The target is shikimate kinase.

Target sequence: MPSNPRGGTSALARKPLALLGFMGSGKTVVGALVAARAGARFHDLDLMIEQEAGMTIADIFATRTEAAFRALEKELLPKALTPGSVVALGGGTLIDDANWRLVATQSMTVYLEVPFQAMWGRVHAQSGRPLIAGRSRDEIEALFERRRPRYEESSCRVDGDRPAEVVAAEVMRLWCG

Starting binder: MSKFEEAKKILEENRDAIKNMSDEEVEDLFFTLIKLAAKDGPEARSEIVRLFIKAVAAAHPDVVKDLLDLYREKQ

A model of the two together, with the target as the first chain:
């Protein structure tokens, strides 16, 4: 197999790019920017699930079981991981060890690292509403810290506490460069 | 008297008020229900999430979506 002079993968053999991070990390915005700039497909797993089910994820939870949602998630995940694509994954997808193993072996994983305080501020600004009950803030911070080790298993970590275009440029260099 | 049944009772007691709840009140209700039902195990927790969404999502679709996103990450 010919060597890649830049230490990366050729465009013809490029693994999908999987962006990881907690809510408010900018995965979707950065993912869409990277895909547009690379001329790549952008796969949003949550959207794929909704299209397959014919209903929103909230409706899946309300009318079926949580287990049924997770089964759809597991079924559709491999279809999102197509060569040369950019993939945004929904919350909790990578808790399942088999899902994590699949993503880690078949994609380039990039963790968009954002400090909790910055991420908390983004969630408020993006939604226009506070998650302000003291207990809910503490629980979200605890969740952030529990998730961090899985995200830190990513191939690369990128400072996500910057404008999305700057973050996307760095991700492009890692993935395409 | 199971913790799951207590959570269901709390949800039903709030049913008529849901339409007029603030985002903060919806969030407080969600976390109260989840914390309580989780004491009876993951199946009870999953069922209370289902009941909550069924009761609340029509009036508060964006808040419910964000709360569900948080719930999914916790699992």
């Amino acid at each position: 197999m010919p060597s890649n002079p830049r230490g990366g993968t050729s465009a013809l053999a490029r693994k999908p790019l999987a962006l990881l991070g907690f809510m408010g990390s900018g995965k979707t915005v950065v993912g869409a920017l990277v895909a547009a700039r690379a001329g790549a497909r952008f796969h949003d797993l949550d959207l794929m699930i909704e299209q397959e089910a014919g209903m929103t994820i909230a409706d899946i939870f309300a009318t079926r079981t949580e287990a049924a949602f997770r089964a759809l998630e597991k079924e559709l995940l491999p279809k999102a991981l197509t060569p040369g694509s950019v993939v945004a994954l929904g919350g909790g997808t990578l808790i399942d060890d088999a899902n994590w193993r699949l993503v880690a072996t078949q994609s380039m994983t990039v963790y968009l690292e954002v400090p909790f305080q910055a991420m908390w501020g983004r969630v408020h600004a993006q939604s226009g509403r506070p998650l302000i009950a003291g207990r809910s803030r503490d629980e979200i911070e605890a969740l952030f810290e529990r998730r961090r080790p899985r995200y830190e298993e990513s191939s690369c970590r990128v400072d996500g506490d910057r404008p999305a275009e700057v973050v996307a440029a760095e991700v492009m260099r890692l993935w395409c460069g | 008297m199971s913790k799951f049944e207590e959570a269901k009772k709390i949800l039903e007691e709030n049913r008529d008020a849901i339409k007029n709840m603030s985002d903060e009140e919806v969030e407080d209700l969600f976390f109260t229900l989840i914390k309580l039902a989780a004491k009876d195990g993951p199946e009870a927790r999953s069922e209370i999430v289902r009941l909550f969404i069924k009761a609340v999502a029509a009036a508060h679709p964006d808040v419910v979506k964000d709360l569900l996103d948080l719930y999914r990450e916790k699992q």

No experiment stands behind these structures or binding outcomes; all are computed predictions.

The Q75I mutant is predicted to bind tighter than the starting design. At the binder's tip, glutamine only grazes target E66, R70, I95 and R147, and isoleucine just as lightly brushes target L143 and R146. Binder K74 gains contact with target I95, while binder E73 loses a hydrogen bond to the backbone of target M23. These shifts don't clearly explain the gain, but the mutant becomes the incumbent, the best design so far.

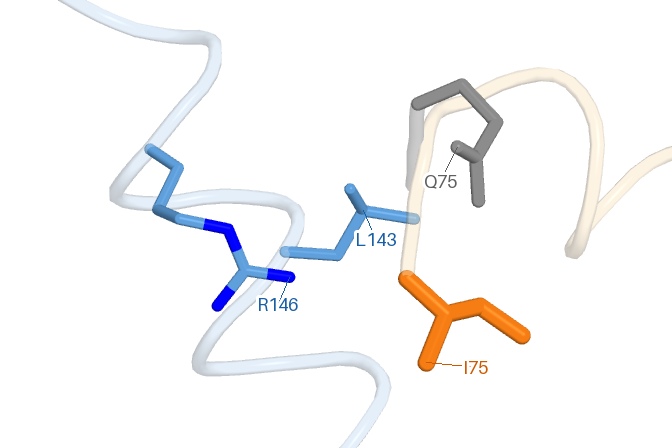
Q75I near target L143 and R146, with the old side chain gray, the new one orange and target residues blue. These views use one predicted model apiece and draw its polar contacts as dashes; the text goes by what most predictions agree on, which may be fewer bonds.

If I had to sum up the prediction for S46T/L70K, it'd be much worse, with no reliable placement on the target. In the incumbent, S46 on helix 3 hydrogen-bonds to target E66, and L70 on helix 4 rests against target M23 and I140. A charged lysine probably suits that greasy patch poorly, though threonine's extra methyl could also be to blame.

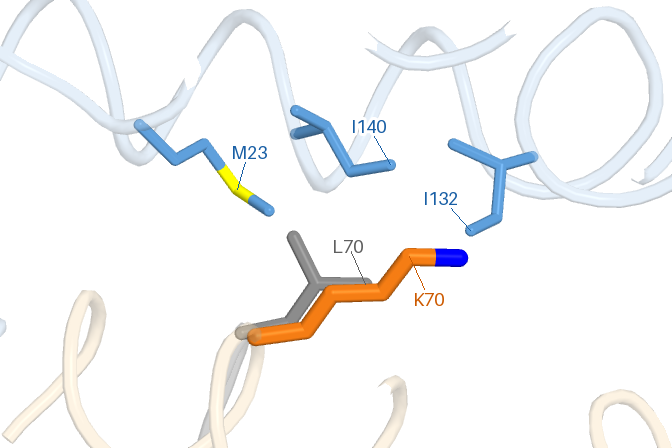
L70K laid onto the incumbent's pose, beside target M23, I132 and I140.

I75W improves predicted binding and is carried forward. Tryptophan trades light contact with target L143 and R146 for light contact with target E66, R70 and I95. Binder K74 moves from target E66 and I95 to L143, and binder E27 meets target I132. The bulky ring may help by repositioning its neighbors, since it makes little contact itself.

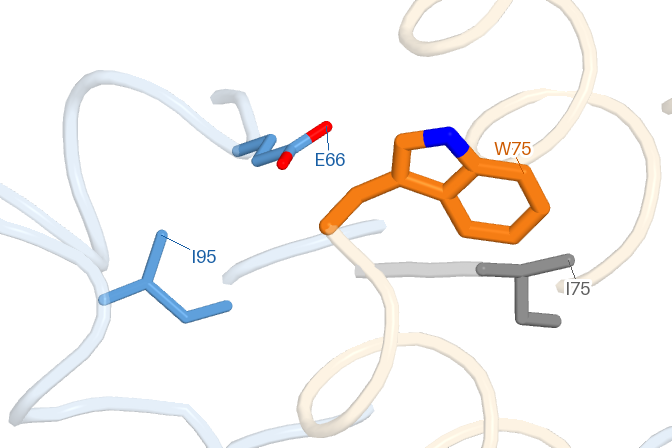
I75W near target E66 and I95.

The D28E/R45A mutant is expected to bind far less strongly than the incumbent, and finds no dependable pose. Binder D28 on helix 2 had a salt bridge with target R135, and binder R45 on helix 3 had one with target E66. Alanine cannot pair with a charge, and the longer glutamate may fit poorly, but the two effects can't be separated.

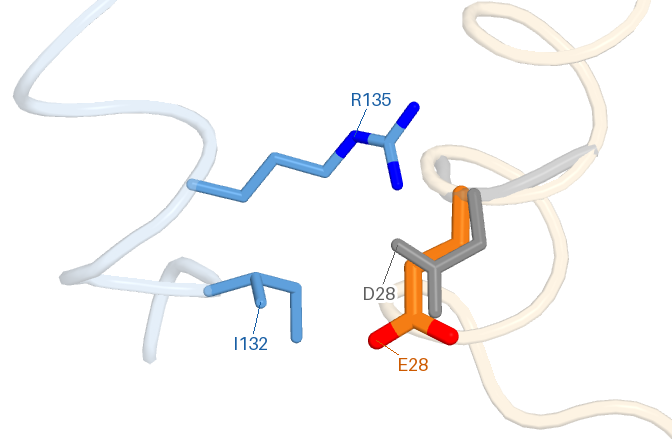
D28E laid onto the incumbent's pose, beside target I132 and R135.

Computed binding for F31H/V63Q seems about level with the incumbent. On helix 2, phenylalanine leans on target E139, whereas histidine lies against target R135 and hydrogen-bonds to it. On helix 4, valine's contact with target R129 fades to a graze with glutamine. Gains and losses may cancel, and neither edit is kept.

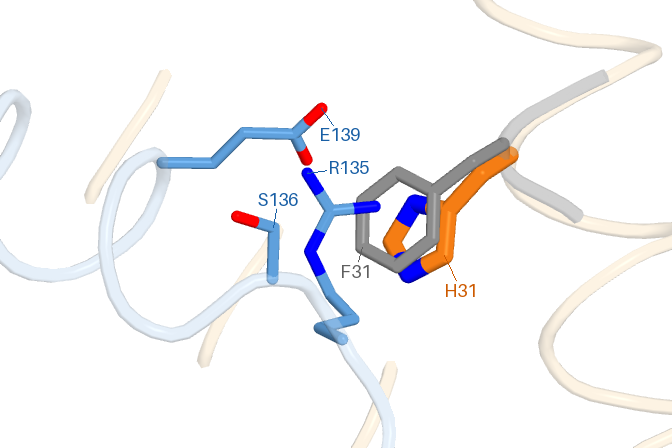
F31H with target R135, S136 and E139.

K35V/K74H disfavors binding in the model. Valine on helix 2 gives up the salt bridge from binder K35 to target E139, though it also ends a like-charge approach to target R135. On helix 4, histidine keeps lysine's contact with target L143, adds a hydrogen bond to its backbone and reaches target F22 and F144. The lost bridge may outweigh all this, but neither edit is tested alone.

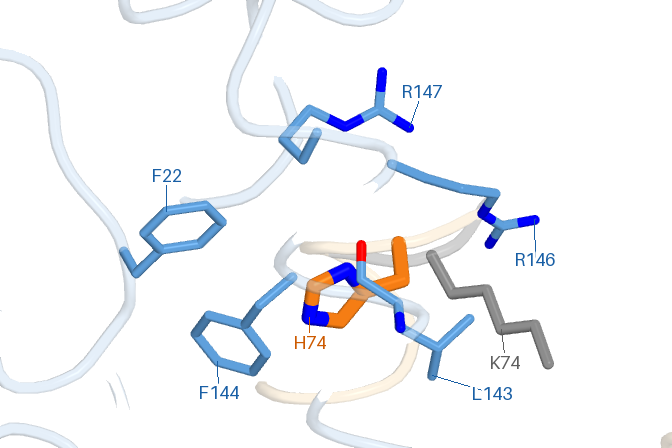
K74H among target F22, L143, F144, R146 and R147.

K54L is predicted to bind much more weakly than the incumbent. Lysine on helix 3 only skims target A62, while leucine settles against it. That looks like a reasonable hydrophobic match, and the contacts don't explain the drop.

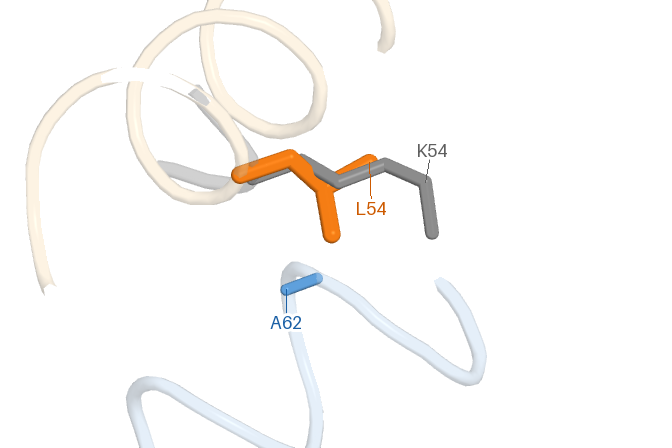
K54L beside target A62.

In a word, the prediction for D23P is neutral. Aspartate, early in helix 2, forms a salt bridge with target R129, and proline makes no lasting contact. The bridge appears dispensable, or is offset by new contacts such as binder R72's hydrogen bond to the backbone of target G91. The incumbent stays.

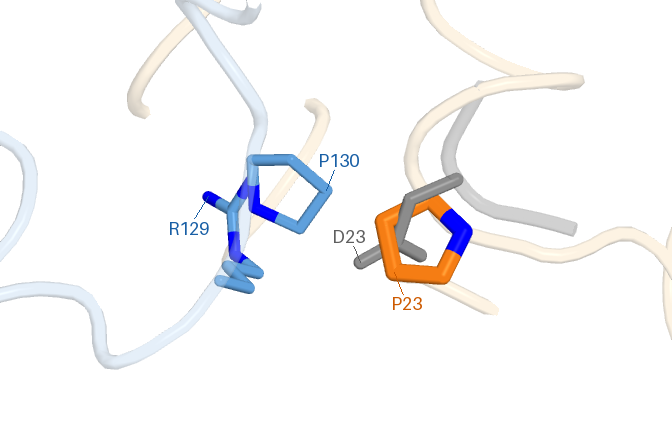
D23P near target R129 and P130.

K74E has little effect on predicted binding. Glutamate keeps the contact with target L143, turns a like-charge encounter with target R146 into a salt bridge, and gains a backbone hydrogen bond to target R147. The chemistry looks better, but exposed charge pairs often earn little in water, which may be the case here. The edit is dropped.

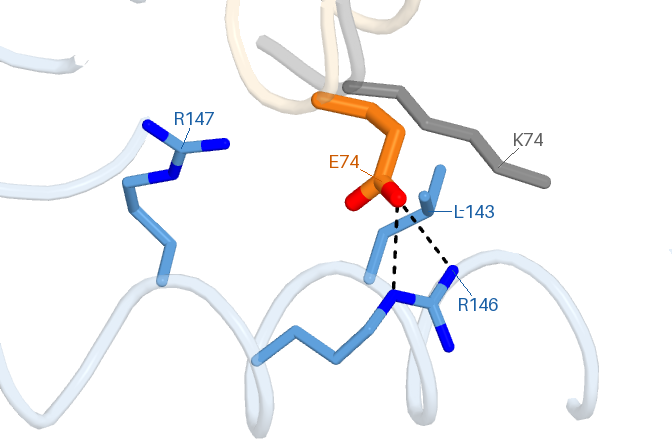
K74E with target L143, R146 and R147.

The L68F mutant is modelled as binding far less strongly than the incumbent. Both side chains reach from helix 4 to target I57, A58 and F61, but binder I53 loses touch with target A58. The patch is hydrophobic, so I suspect the rigid ring is simply the wrong shape or size for it.

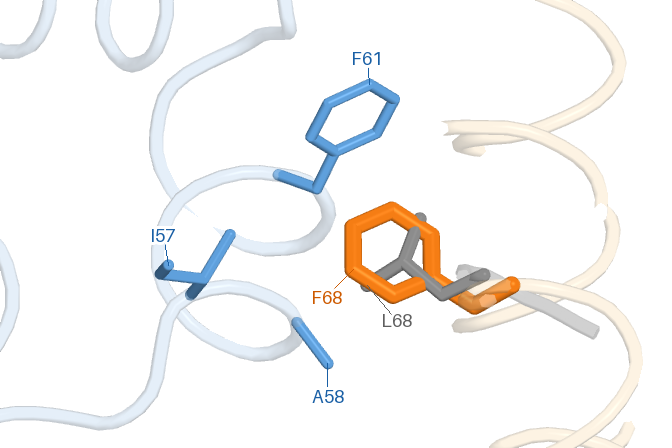
L68F against target I57, A58 and F61.

Predicted binding for E27K seems much lower than for the incumbent. Glutamate on helix 2 lies against target I132, while lysine merely brushes target H124 and S136. Binder I53 also comes away from target F61 and A62. A positive charge may be unwelcome on a target stretch that carries R129 and R135.

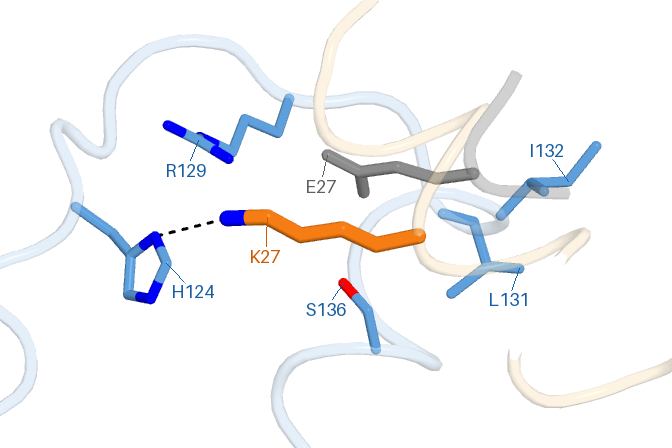
E27K with target H124, R129, L131, I132 and S136.

L68A/R72H, a pair of edits on helix 4, strongly disfavors predicted binding and leaves the pose uncertain. Alanine is probably too small to replace leucine against target I57, A58 and F61. Histidine, shorter and mostly uncharged, is a poor stand-in for an arginine that pairs with target D46 and lies along target I57 and F69. Either loss could be enough.

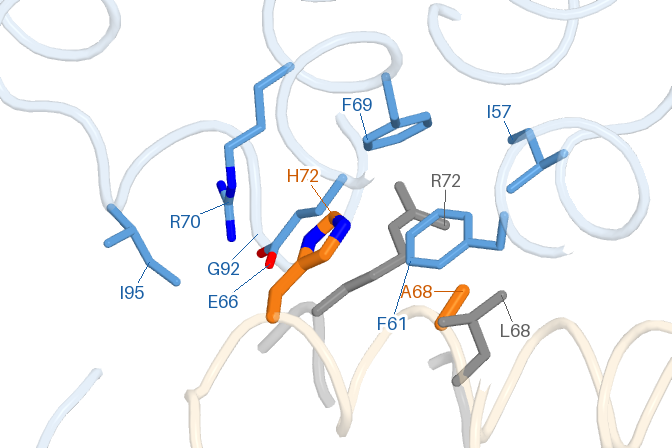
L68A/R72H with target I57, F61, E66, F69, R70, G92 and I95.

Y71S is expected to bind far more weakly than the incumbent, and the model cannot place it with confidence. Tyrosine on helix 4 presses against target F61 and E66 and hydrogen-bonds to the latter. Serine keeps a hydroxyl but likely lacks both the reach for that bond and the surface to cover F61.

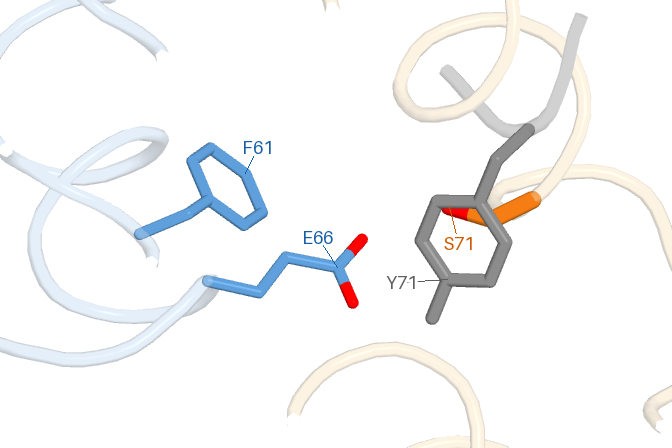
Y71S near target F61 and E66.

My summary of the R72A prediction is much worse, again without a trustworthy pose. Alanine removes the side chain that bridges to target D46 and contacts target I57 and F69. This edit stands alone, so it suggests that arginine's charge, length or both anchor the binder, despite the like charge of target R70 nearby.

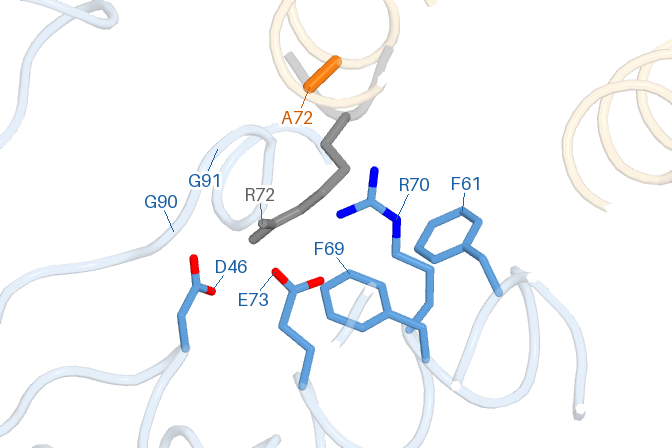
R72A laid onto the incumbent's pose, with target D46, F61, F69, R70, E73, G90 and G91.

I53T/E73M improves predicted binding, and both edits pass into the incumbent. Threonine on helix 3 stays against target A58 and A62 but lets go of F61, which binder V49 now touches. Methionine on helix 4 keeps glutamate's contacts with target F22 and G91 and its backbone hydrogen bond to target R147, and adds target L143. Elsewhere, binder E24 pairs with target R135 and binder L70 reaches target I132. An uncharged side chain plausibly suits the largely nonpolar surroundings of binder position 73, though the credit belongs to the pair.

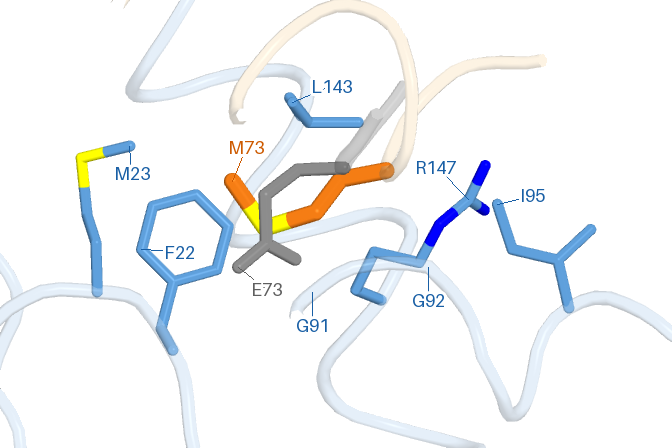
E73M among target F22, M23, G91, G92, I95, L143 and R147.

The K54L/A57H mutant is computed to bind about as strongly as the new incumbent. Leucine again meets target A62. Further along helix 3, where alanine had no steady contact, histidine touches target A58 and hydrogen-bonds to target D59. The earlier penalty for K54L doesn't show, perhaps because of the histidine or the changed incumbent. Neither edit is kept.

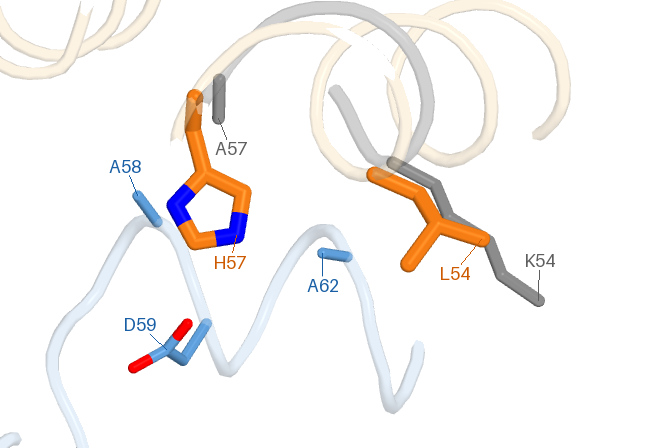
K54L/A57H with target A58, D59 and A62.

Predicted binding for A57H alone seems level with the incumbent too. Histidine makes the same new contacts with target A58 and D59, which apparently add little, and alanine stays.

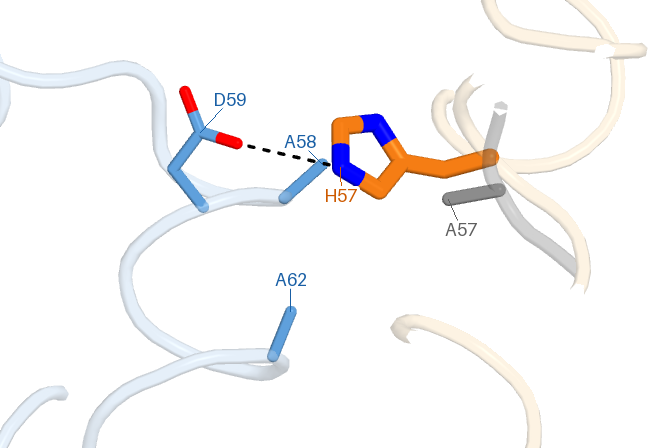
A57H with target A58, D59 and A62.

The best design overall differs from the start by I53T/E73M/Q75W. It is predicted to bind far better, with a confidently modelled interface.

Final binder: MSKFEEAKKILEENRDAIKNMSDEEVEDLFFTLIKLAAKDGPEARSEIVRLFTKAVAAAHPDVVKDLLDLYRMKW

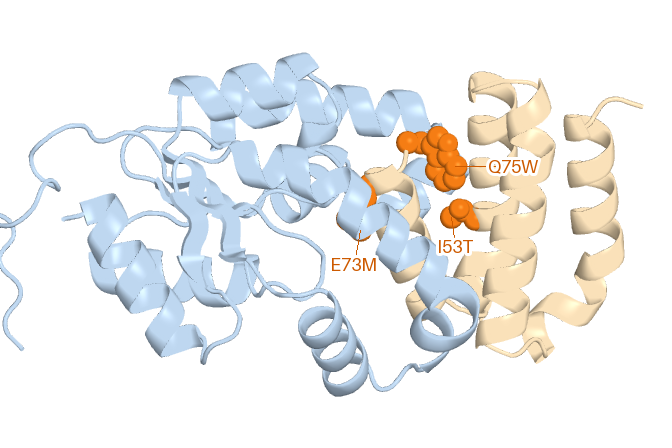
The final complex, with the target pale blue, the binder pale orange and side chains that differ from the start as orange spheres.

The predictions favor a binder anchored by helix 4. It needs leucine at 68 against target A58 and F61, tyrosine at 71 for target F61 and E66, and arginine at 72 for target D46 and F69. On evidence from paired edits, they also favor nonpolar side chains at 70 and 73: leucine facing target M23, I132 and I140, and methionine facing target F22 and L143. At 75, tryptophan fares best of the residues tried, despite touching little.

Around that core, the favored design keeps helix 2 acidic at E24, E27 and D28, near target R135 and S136, with binder K35 paired to target E139. On helix 3, it uses S46 to hydrogen-bond to target E66, and the modest side chains V49 and T53 to cover target A58, F61 and A62.

The predictions argue against shrinking binder positions 71 or 72, putting phenylalanine at 68 or making 27 positive, and they give reason for caution with leucine at 54. Extra polar contacts at 57 or 74 bring no predicted gain on their own.